# Side-chain changes in an antibody Fv modelled against a bacterial thioredoxin family protein

The starting Fv covered a patch of loops and helices on its target, a bacterial thioredoxin family protein. VH lay mainly over loops mixing nonpolar and polar side chains, while VL rested on a helical face and the loop beside it. All structures and binding outcomes described here came from computation, and none was measured.

Target sequence: MSELSLNTLEELDEVLKQDKGVLLYFSTPQCNVCKVLRPKLMQLFEEHYPEIKRYYIDTTTAVELSAQHSVFTVPTILLFLDGKEFVRKSRNFSPAELISEIRRPWEIMHS

Starting Fv: VH: QVQLQQSGAELVRPGTSVKMSCKAAGYLFTFFNIGWIKQRPGHGLEWIGDIDPRYGETNYNEKFKVKATLTADTSSVTAYMQLSSLTSEDSAIYYCTRENEFELAYWGQGTLVTVSA VL: DIVMTQSPSSLAMSVGQKVTLSCKSSQSLLLEDFELNALAWYQQKPGQSPKMLVYFAEYRDSGVPDRFIGSGSGTDFTLTISSVQAEDLADYFCQQGLQKPFTFGAGTKLELK

Co-folded model of the target and the binder:
């Protein structure tokens, strides 16, 4: 599975301009739960929202990017719709509820 | 490498207090809770509680809520546990751990507390 | 609190033998949204702090030898050591991470004959 990463605010700004949906997955190399959940979450989004671009953020190297978005714990996901932060989930979240939560906004954007 | 370095052994009298430290290194200190574990022969491992170092929020095992006070100092990258009103039942090895939400991935070397009359 | 029950309490084995340790929880440890069980195994050698061997019931921690195999789901879990080595002399503990307070089994002491 090919994985895309972001490290800088400039890279994120470019991605947000190009794509209607962007998912950011914040993690660290020392987070075991993050490593197990990452492929499960990415596969779920590929199944339900293949058009949403998905990016991995290592908070230990992408320090400014993480700080500017107030990411202070992992795992954290941010979902951007039309360049605006729509959903923020940290630690204990339900992937199924997340998939359901974004359905209507995503459909409105494509209507 | 994640490292947790605990303060040295303590020999203390009943009725007093003791404060031990757990200095962290090798990871983003504010991203993970620090948990504390008590171990005595015949009593196994007991989870005392944990602290979120960023916000100072704590969770205590009810059994230890009056006994233990957990704090953290982000500037020194150190978590602390204070035990009050010491009795012989508090004689134990105390570990700090870095929690991974569901498991205790990293452990300090332990601090031996001996409460002696 | 979730009660964790380990068996046996102690076990003596020869090098090369297969060992199976049991851990049972008083309620399911399944995180249904992730299909993961919040169960970890720890090894504690004499005079040392515990070391995590397995998390989420079946995932070996980095650097843990392949002979350590975690399995199980729901309320019933096992740790298998496929071919016991001399350095495996230790106490073994299971721990549930589903809810706080985190709780541990009483441990299994592995001794070599």
């Amino acid at each position: 599975m090919s994985e895309l990463s972001l490290n800088t605010l400039e890279e994120l700004d470019e991605v947000l301009k190009q794509d209607k949906g962007v998912l950011l997955y914040f993690s660290t190399p020392q987070c075991n739960v993050c490593k197990v959940l990452r492929p499960k979450l990415m596969q779920l989004f590929e199944e339900h929202y293949p058009e949403i671009k998905r990016y991995y953020i290592d908070t230990t190297t992408a320090v400014e990017l993480s700080a500017q978005h107030s990411v202070f714990t992992v795992p954290t996901i941010l979902l951007f719709l039309d360049g605006k932060e729509f959903v923020r989930k940290s630690r204990n979240f339900s992937p199924a509820e997340l998939i359901s939560e974004i359905r209507r906004p995503w459909e409105i954007m494509h209507s | 490498q994640v490292q947790l370095q605990q303060s040295g052994a303590e020999l203390v009298r009943p009725g007093t207090s003791v404060k031990m430290s757990c200095k962290a290194a090798g990871y983003l200190f504010t991203f993970f809770n620090i948990g504390w574990i008590k171990q005595r022969p015949g009593h196994g491992l007991e989870w005392i509680g944990d602290i979120d170092p960023r916000y100072g929020e704590t969770n205590y095992n009810e059994k230890f809520k009056v006994k233990a006070t957990l704090t953290a100092d982000t500037s020194s990258v150190t978590a602390y546990m204070q035990l009050s009103s010491l009795t012989s039942e508090d004689s134990a090895i105390y570990y700090c751990t870095r929690e991974n939400e569901f498991e205790l991935a990293y452990w300090g070397q332990g601090t031996l507390v001996t409460v002696s009359a | 609190d979730i009660v964790m029950t380990q068996s046996p309490s102690s076990l003596a084995m020869s090098v090369g033998q297969k060992v199976t340790l049991s851990c049972k929880s008083s309620q399911s440890l399944l995180l249904e949204d992730f299909e993961l069980n919040a169960l970890a195994w720890y090894q504690q050698k004499p005079g040392q702090s515990p070391k995590m061997l397995v998390y989420f019931a079946e995932y070996r921690d980095s650097g843990v030898p392949d002979r350590f195999i975690g399995s199980g789901s729901g309320t019933d879990f096992t740790l298998t050591i496929s071919s016991v080595q001399a350095e495996d002399l230790a106490d073994y503990f299971c721990q549930q991470g589903l809810q706080k307070p985190f709780t541990f089994g009483a441990g299994t002491k592995l001794e070599l004959k």

Residues are numbered sequentially along each chain, without an antibody numbering scheme. Binder residues are labelled VH or VL, and all others belong to the target. Each step was compared with the baseline, the best design up to that point.

## 1. VH L28->Y/F32->W

The CDR-H1 pair VH L28->Y/F32->W came out behind in the prediction. In the baseline, VH L28 lay against target T59 and T60, and VH F32 against C31 and V74. Both replacements added bulk, but the variant could not be placed reliably on the target, so their contacts were unknown.

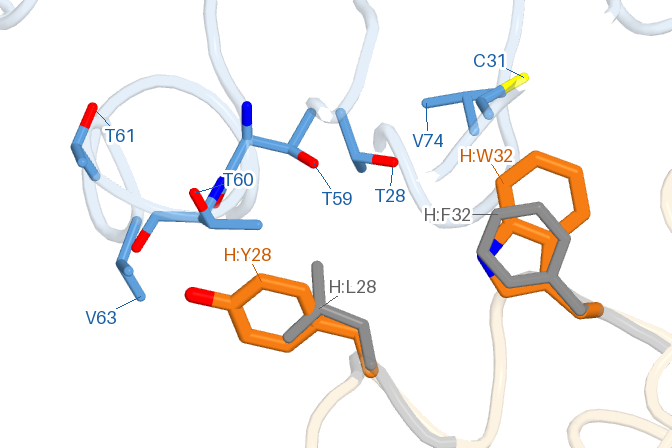
VH L28->Y/F32->W laid onto the baseline pose near target C31, T59, T60 and V74, with old side chains gray, new ones orange and target residues blue. The close-ups each come from a single predicted structure, whose polar contacts are dashed; the text follows the consensus of the predictions, so the two can differ.

## 2. VH F32->W

On its own, VH F32->W ranked worse. Tryptophan offers a broader ring than phenylalanine to the nonpolar target C31 and V74, but again no dependable binding geometry emerged. The change was unfavorable in this background, for reasons the contacts could not show.

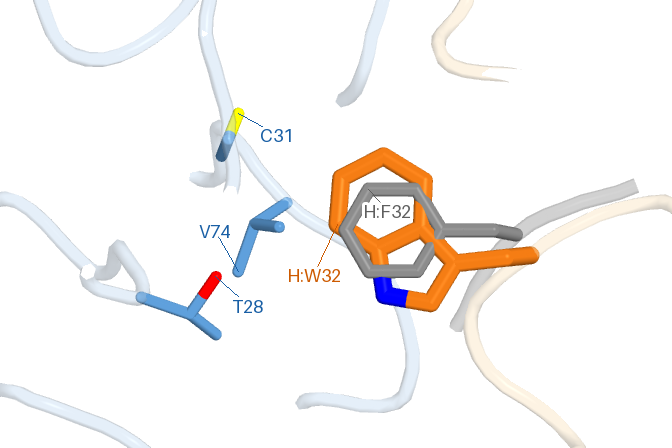
VH F32->W with target T28, C31 and V74.

## 3. VH R54->F and VL Y55->V

VH R54->F/VL Y55->V was predicted to weaken binding. VH R54, in CDR-H2, had rested on target F72, and the framework residue VL Y55 had covered N32 and V36. Arginine can lie flat against an aromatic ring, and valine has much less reach than tyrosine. Either substitution may have cost contact, although the variant's position was too uncertain to tell.

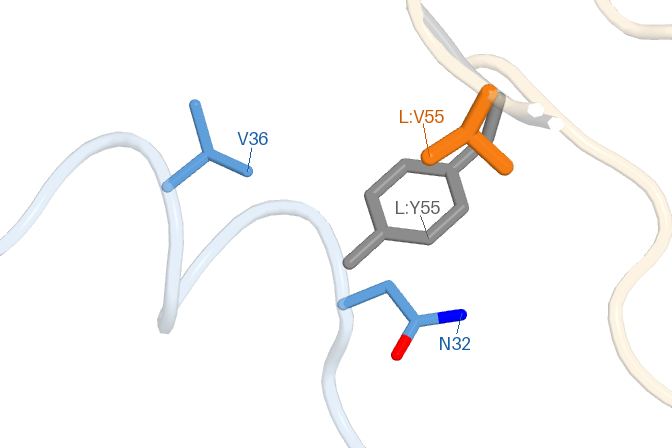
VL Y55->V laid onto the baseline pose beside target N32 and V36.

## 4. VH F31->L and VL Y55->R

A predicted loss followed VH F31->L/VL Y55->R. VH F31, in CDR-H1, had nestled among target T59, F72, T73 and V74, with a backbone hydrogen bond to T73. Leucine offered that site less surface, while arginine at VL 55 would bring a charge near the nonpolar target V36. Both were plausible costs, but neither could be checked without a trustworthy model of the complex.

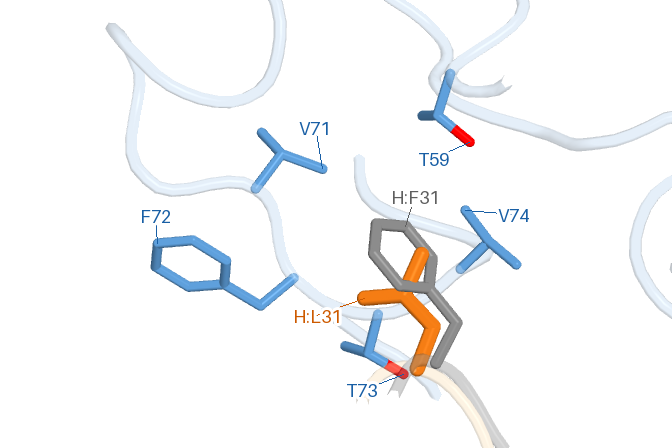
VH F31->L laid onto the baseline pose among target T59, F72, T73 and V74.

## 5. VH F31->H/F32->H

VH F31->H/F32->H was computed to be unfavorable. Histidine kept a ring at both positions, but a smaller and more polar one, which probably suited the surface around target C31, F72 and V74 less well. This variant also lacked a well-defined placement, and the starting design remained the baseline.

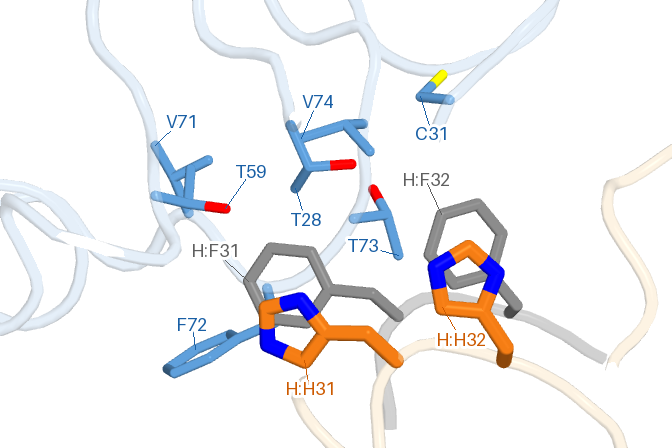
VH F31->H/F32->H near target C31, T59, F72, T73 and V74.

## 6. VH F32->W and VL F34->L

VH F32->W/VL F34->L came out ahead in the prediction and became the baseline. VH W32 kept the contacts with target C31 and V74. In CDR-L1, VL F34 had touched target L37 and P95, whereas the leucine met N92 instead.

Elsewhere, the hydrogen bonds from VH F31 to target T73 and from VL D33 to S94 disappeared, and VL D33 came close to the like-charged target E97. The contacts therefore did not readily explain the gain. Because this variant differed from that of step 2 only at VL 34, the leucine made the difference when tryptophan was present, perhaps by letting the Fv settle differently. Whether the tryptophan itself helped remained open.

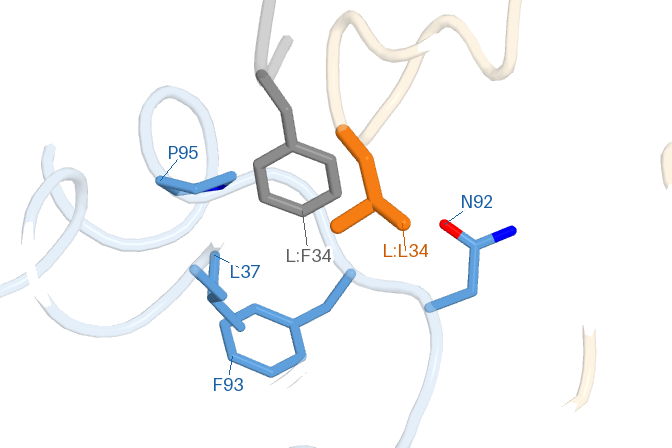
VL F34->L with target L37, N92, F93 and P95.

## 7. VH L28->I/R54->I

VH L28->I/R54->I produced a large predicted loss. In the baseline, VH L28 touched target T59 and VH R54 touched F72. Isoleucine branches close to the backbone and may have fitted either site poorly, but no reliable complex was obtained. As in steps 1 and 3, these positions changed only alongside another, so the cost could not be assigned.

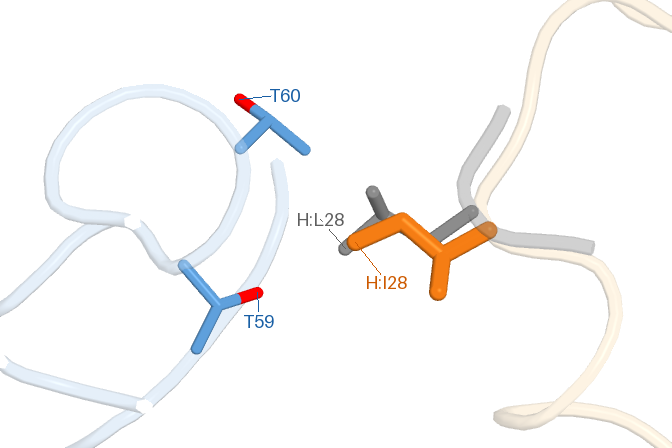
VH L28->I beside target T59 and T60.

## 8. VH F31->L and VL D33->F

The combination VH F31->L/VL D33->F ranked worse. VH L31 still reached target T73 and V74 but not T59 or F72, and VH L28 also lost T59. In CDR-L1, VL F33 stayed against target S94 and removed the negative charge near E97. Any electrostatic relief was possibly outweighed by the thinner packing of CDR-H1, though the changes were not separated.

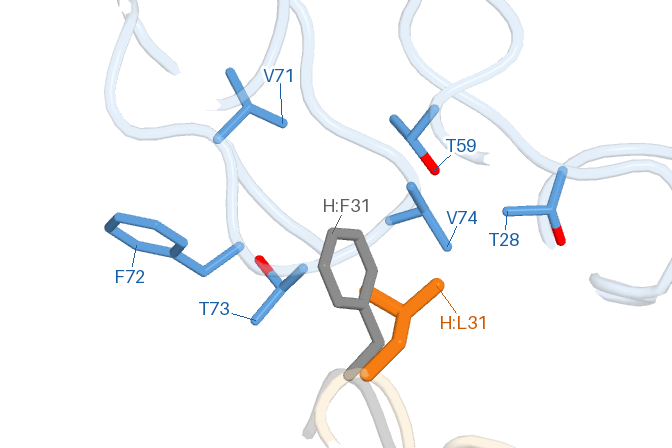
VH F31->L with target T59, F72, T73 and V74.

## 9. VL D33->N

VL D33->N was predicted to strengthen binding and was carried forward. The aspartate had touched target S94 while sitting near E97. The asparagine lay along N92, F93 and S94 and formed a hydrogen bond to the backbone of N92, and neighboring VL L34 gained contact with target L37.

Asparagine is about the size of aspartate, but it is neutral and can donate a hydrogen bond. The gain probably came from easing the repulsion while supplying a polar partner for exposed target backbone.

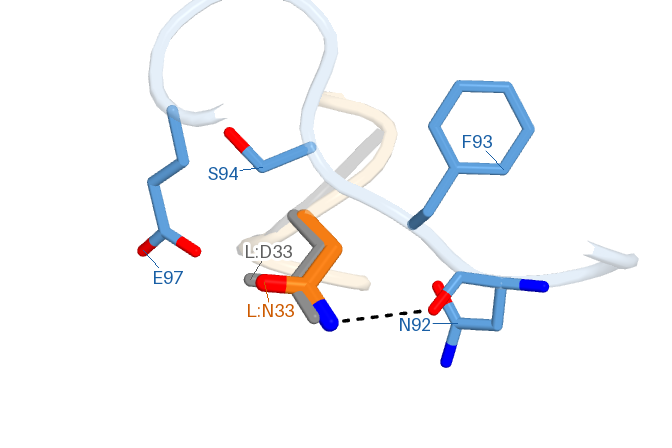
VL D33->N with target N92, F93, S94 and E97.

## 10. VH T30->I

The single CDR-H1 change VH T30->I was computed to be unfavorable. The threonine had only grazed target F72, and the isoleucine made fuller contact with it. Across the interface, however, VL L34 lost target L37. A small shift of the whole Fv might have been responsible, but the local contacts did not account for the result.

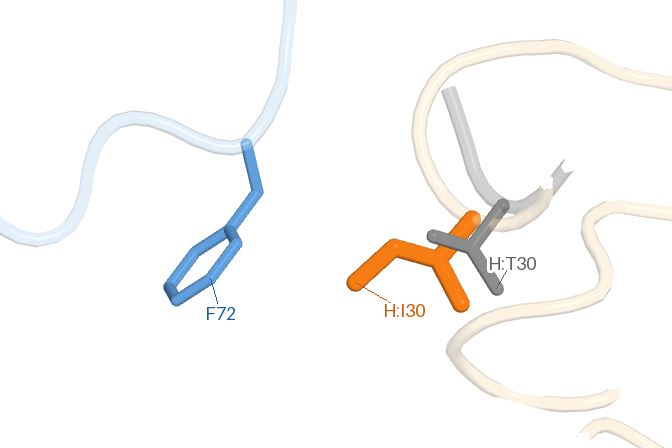
VH T30->I beside target F72.

## 11. VL N33->I/F56->Y

With VL N33->I/F56->Y, the design fell behind in the prediction. VL I33 retained target F93 and S94 but lost N92, including the hydrogen bond, which its side chain cannot form. In CDR-L2, VL Y56 covered target V33 and V36 just as the phenylalanine had.

A backbone hydrogen bond from VH G26 to target Q30 also disappeared, as did the contacts of VH E101 with R91 and VL L34 with L37. The outcome was consistent with a preference for a neutral, polar residue at VL 33, although the added tyrosine hydroxyl may have contributed.

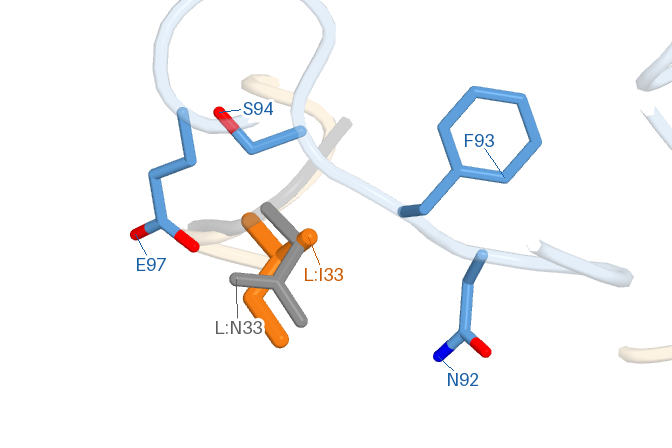
VL N33->I with target N92, F93, S94 and E97.

## 12. VL L36->W

VL L36->W, in CDR-L1, ranked far worse. The leucine had touched target V36, and the tryptophan spread over V33, V36 and L37 on the same helix. Meanwhile, VL N33 lost target F93, VL L34 lost L37, and VH G26 lost its hydrogen bond to Q30. The large ring appeared to gain its own contacts by displacing other parts of the interface.

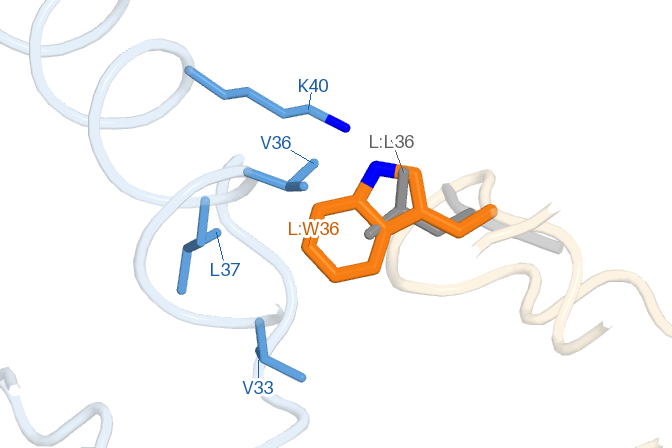
VL L36->W with target V33, V36, L37 and K40.

## 13. VH N100->D and VL L98->F

VH N100->D/VL L98->F gave a predicted gain and became the baseline. In CDR-H3, VH N100 had only brushed target Q30 and N32, and the aspartate did the same while also grazing V33. VL 98, in CDR-L3, had no persistent target contact as either residue, and VL L34 lost target L37. The contacts left the gain unexplained. An indirect effect on loop shape was possible, and neither change could be credited alone.

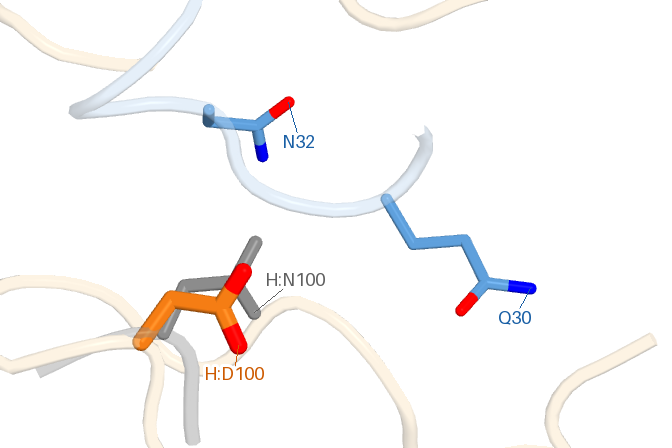
VH N100->D near target Q30 and N32.

## 14. VH F31->H

VH F31->H was predicted to weaken binding. The baseline phenylalanine lay among target T59, F72, T73 and V74, by now with a backbone hydrogen bond to R91. Histidine kept F72 and V74 and formed hydrogen bonds to T59 and the backbone of F72, but gave up the packing against T59 and T73 and the bond to R91. The new polar bonds apparently did not repay the loss of a larger nonpolar ring, in line with steps 4, 5 and 8.

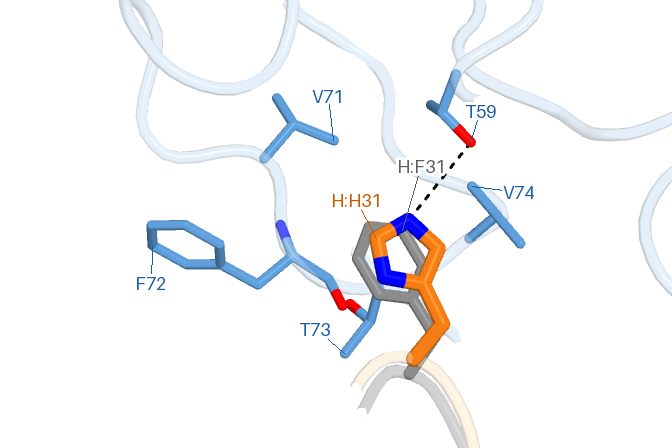
VH F31->H with target T59, F72, T73 and V74.

## 15. VH E101->G/E103->D

The CDR-H3 pair VH E101->G/E103->D left the prediction essentially unchanged and was not kept. Glycine gave up most of the contact that VH E101 had made with target R91, and the shorter VH D103 lost the hydrogen bond to N32. VH D100 instead moved against target N32 and hydrogen-bonded to it, including its backbone. One acidic residue seemed to compensate for another.

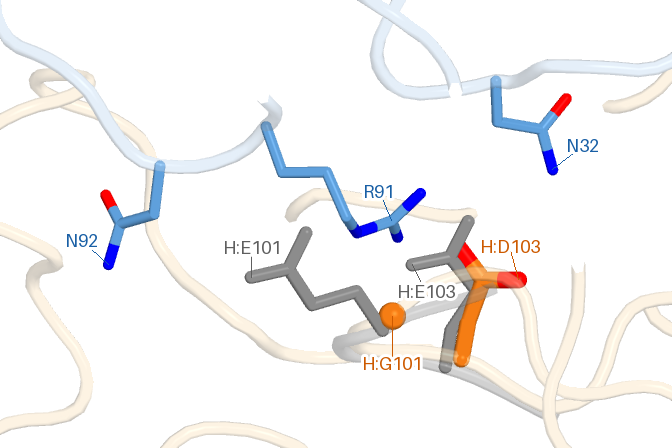
VH E101->G/E103->D with target N32, R91 and N92.

## 16. VH F102->L and VL L31->W

VH F102->L/VL L31->W came out far behind in the prediction. VH F102, in CDR-H3, had spanned target V33 and N92, whereas the leucine held no lasting contact. In CDR-L1, VL L31 had scarcely reached target N92. The tryptophan pressed against it, while VL N33 lost both its packing and its hydrogen bond there. Removal of the CDR-H3 ring and crowding at N92 could each have contributed.

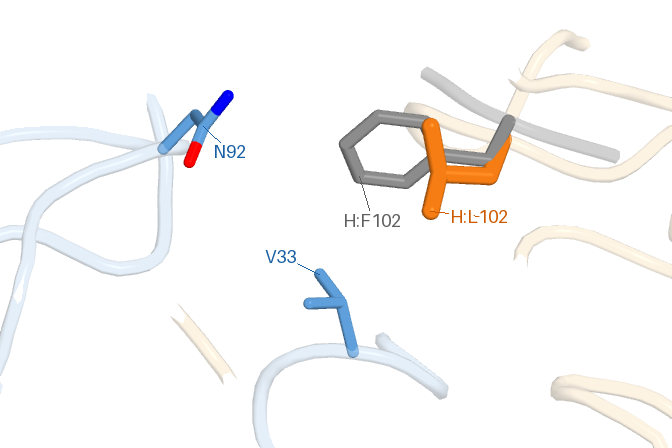
VH F102->L with target V33 and N92.

## Final design

The best design was that of step 13, carrying VH F32->W/N100->D and VL D33->N/F34->L/L98->F. It ranked far better than the start, and its interface was predicted with moderate confidence.

Final Fv: VH: QVQLQQSGAELVRPGTSVKMSCKAAGYLFTFWNIGWIKQRPGHGLEWIGDIDPRYGETNYNEKFKVKATLTADTSSVTAYMQLSSLTSEDSAIYYCTREDEFELAYWGQGTLVTVSA VL: DIVMTQSPSSLAMSVGQKVTLSCKSSQSLLLENLELNALAWYQQKPGQSPKMLVYFAEYRDSGVPDRFIGSGSGTDFTLTISSVQAEDLADYFCQQGFQKPFTFGAGTKLELK

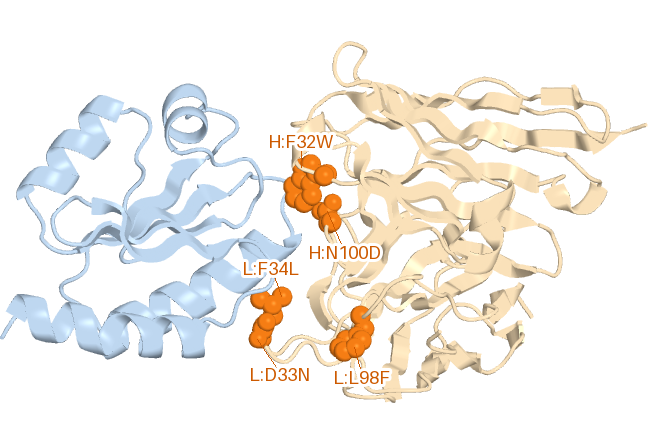
The final complex, with the target pale blue, the binder pale orange and side chains that differ from the start as orange spheres.

## What the predictions favored

On the VH side, the predictions favored phenylalanine at VH 31, set among target T59, F72, T73 and V74. The best design also placed tryptophan at VH 32 against C31 and V74, although this ranked well only in designs with leucine at VL 34. VH F102 over V33 and N92, VH L28 on T59 and T60, and VH R54 on F72 were best retained, on the weaker evidence of paired changes. Hydrogen bonds from VH R98 to the backbone of Q30 and from VH E103 to N32 completed this side, with the N32 partner apparently exchangeable. VH D100 and VL F98 were favored as a pair.

On the VL side, the target loop from N92 to S94 was best matched by a small, neutral hydrogen-bond donor at VL 33. The helical face at V33 and V36 was covered by the aromatic VL F56 and Y59 and the medium-sized VL L36, with VL Y55 beside N32.

The predictions argued against a negative charge near target E97, a smaller or more polar residue at VH 31, and extra nonpolar bulk at VH 30 or VL 36. At those last two positions, added local contact came with losses elsewhere and a worse ranking.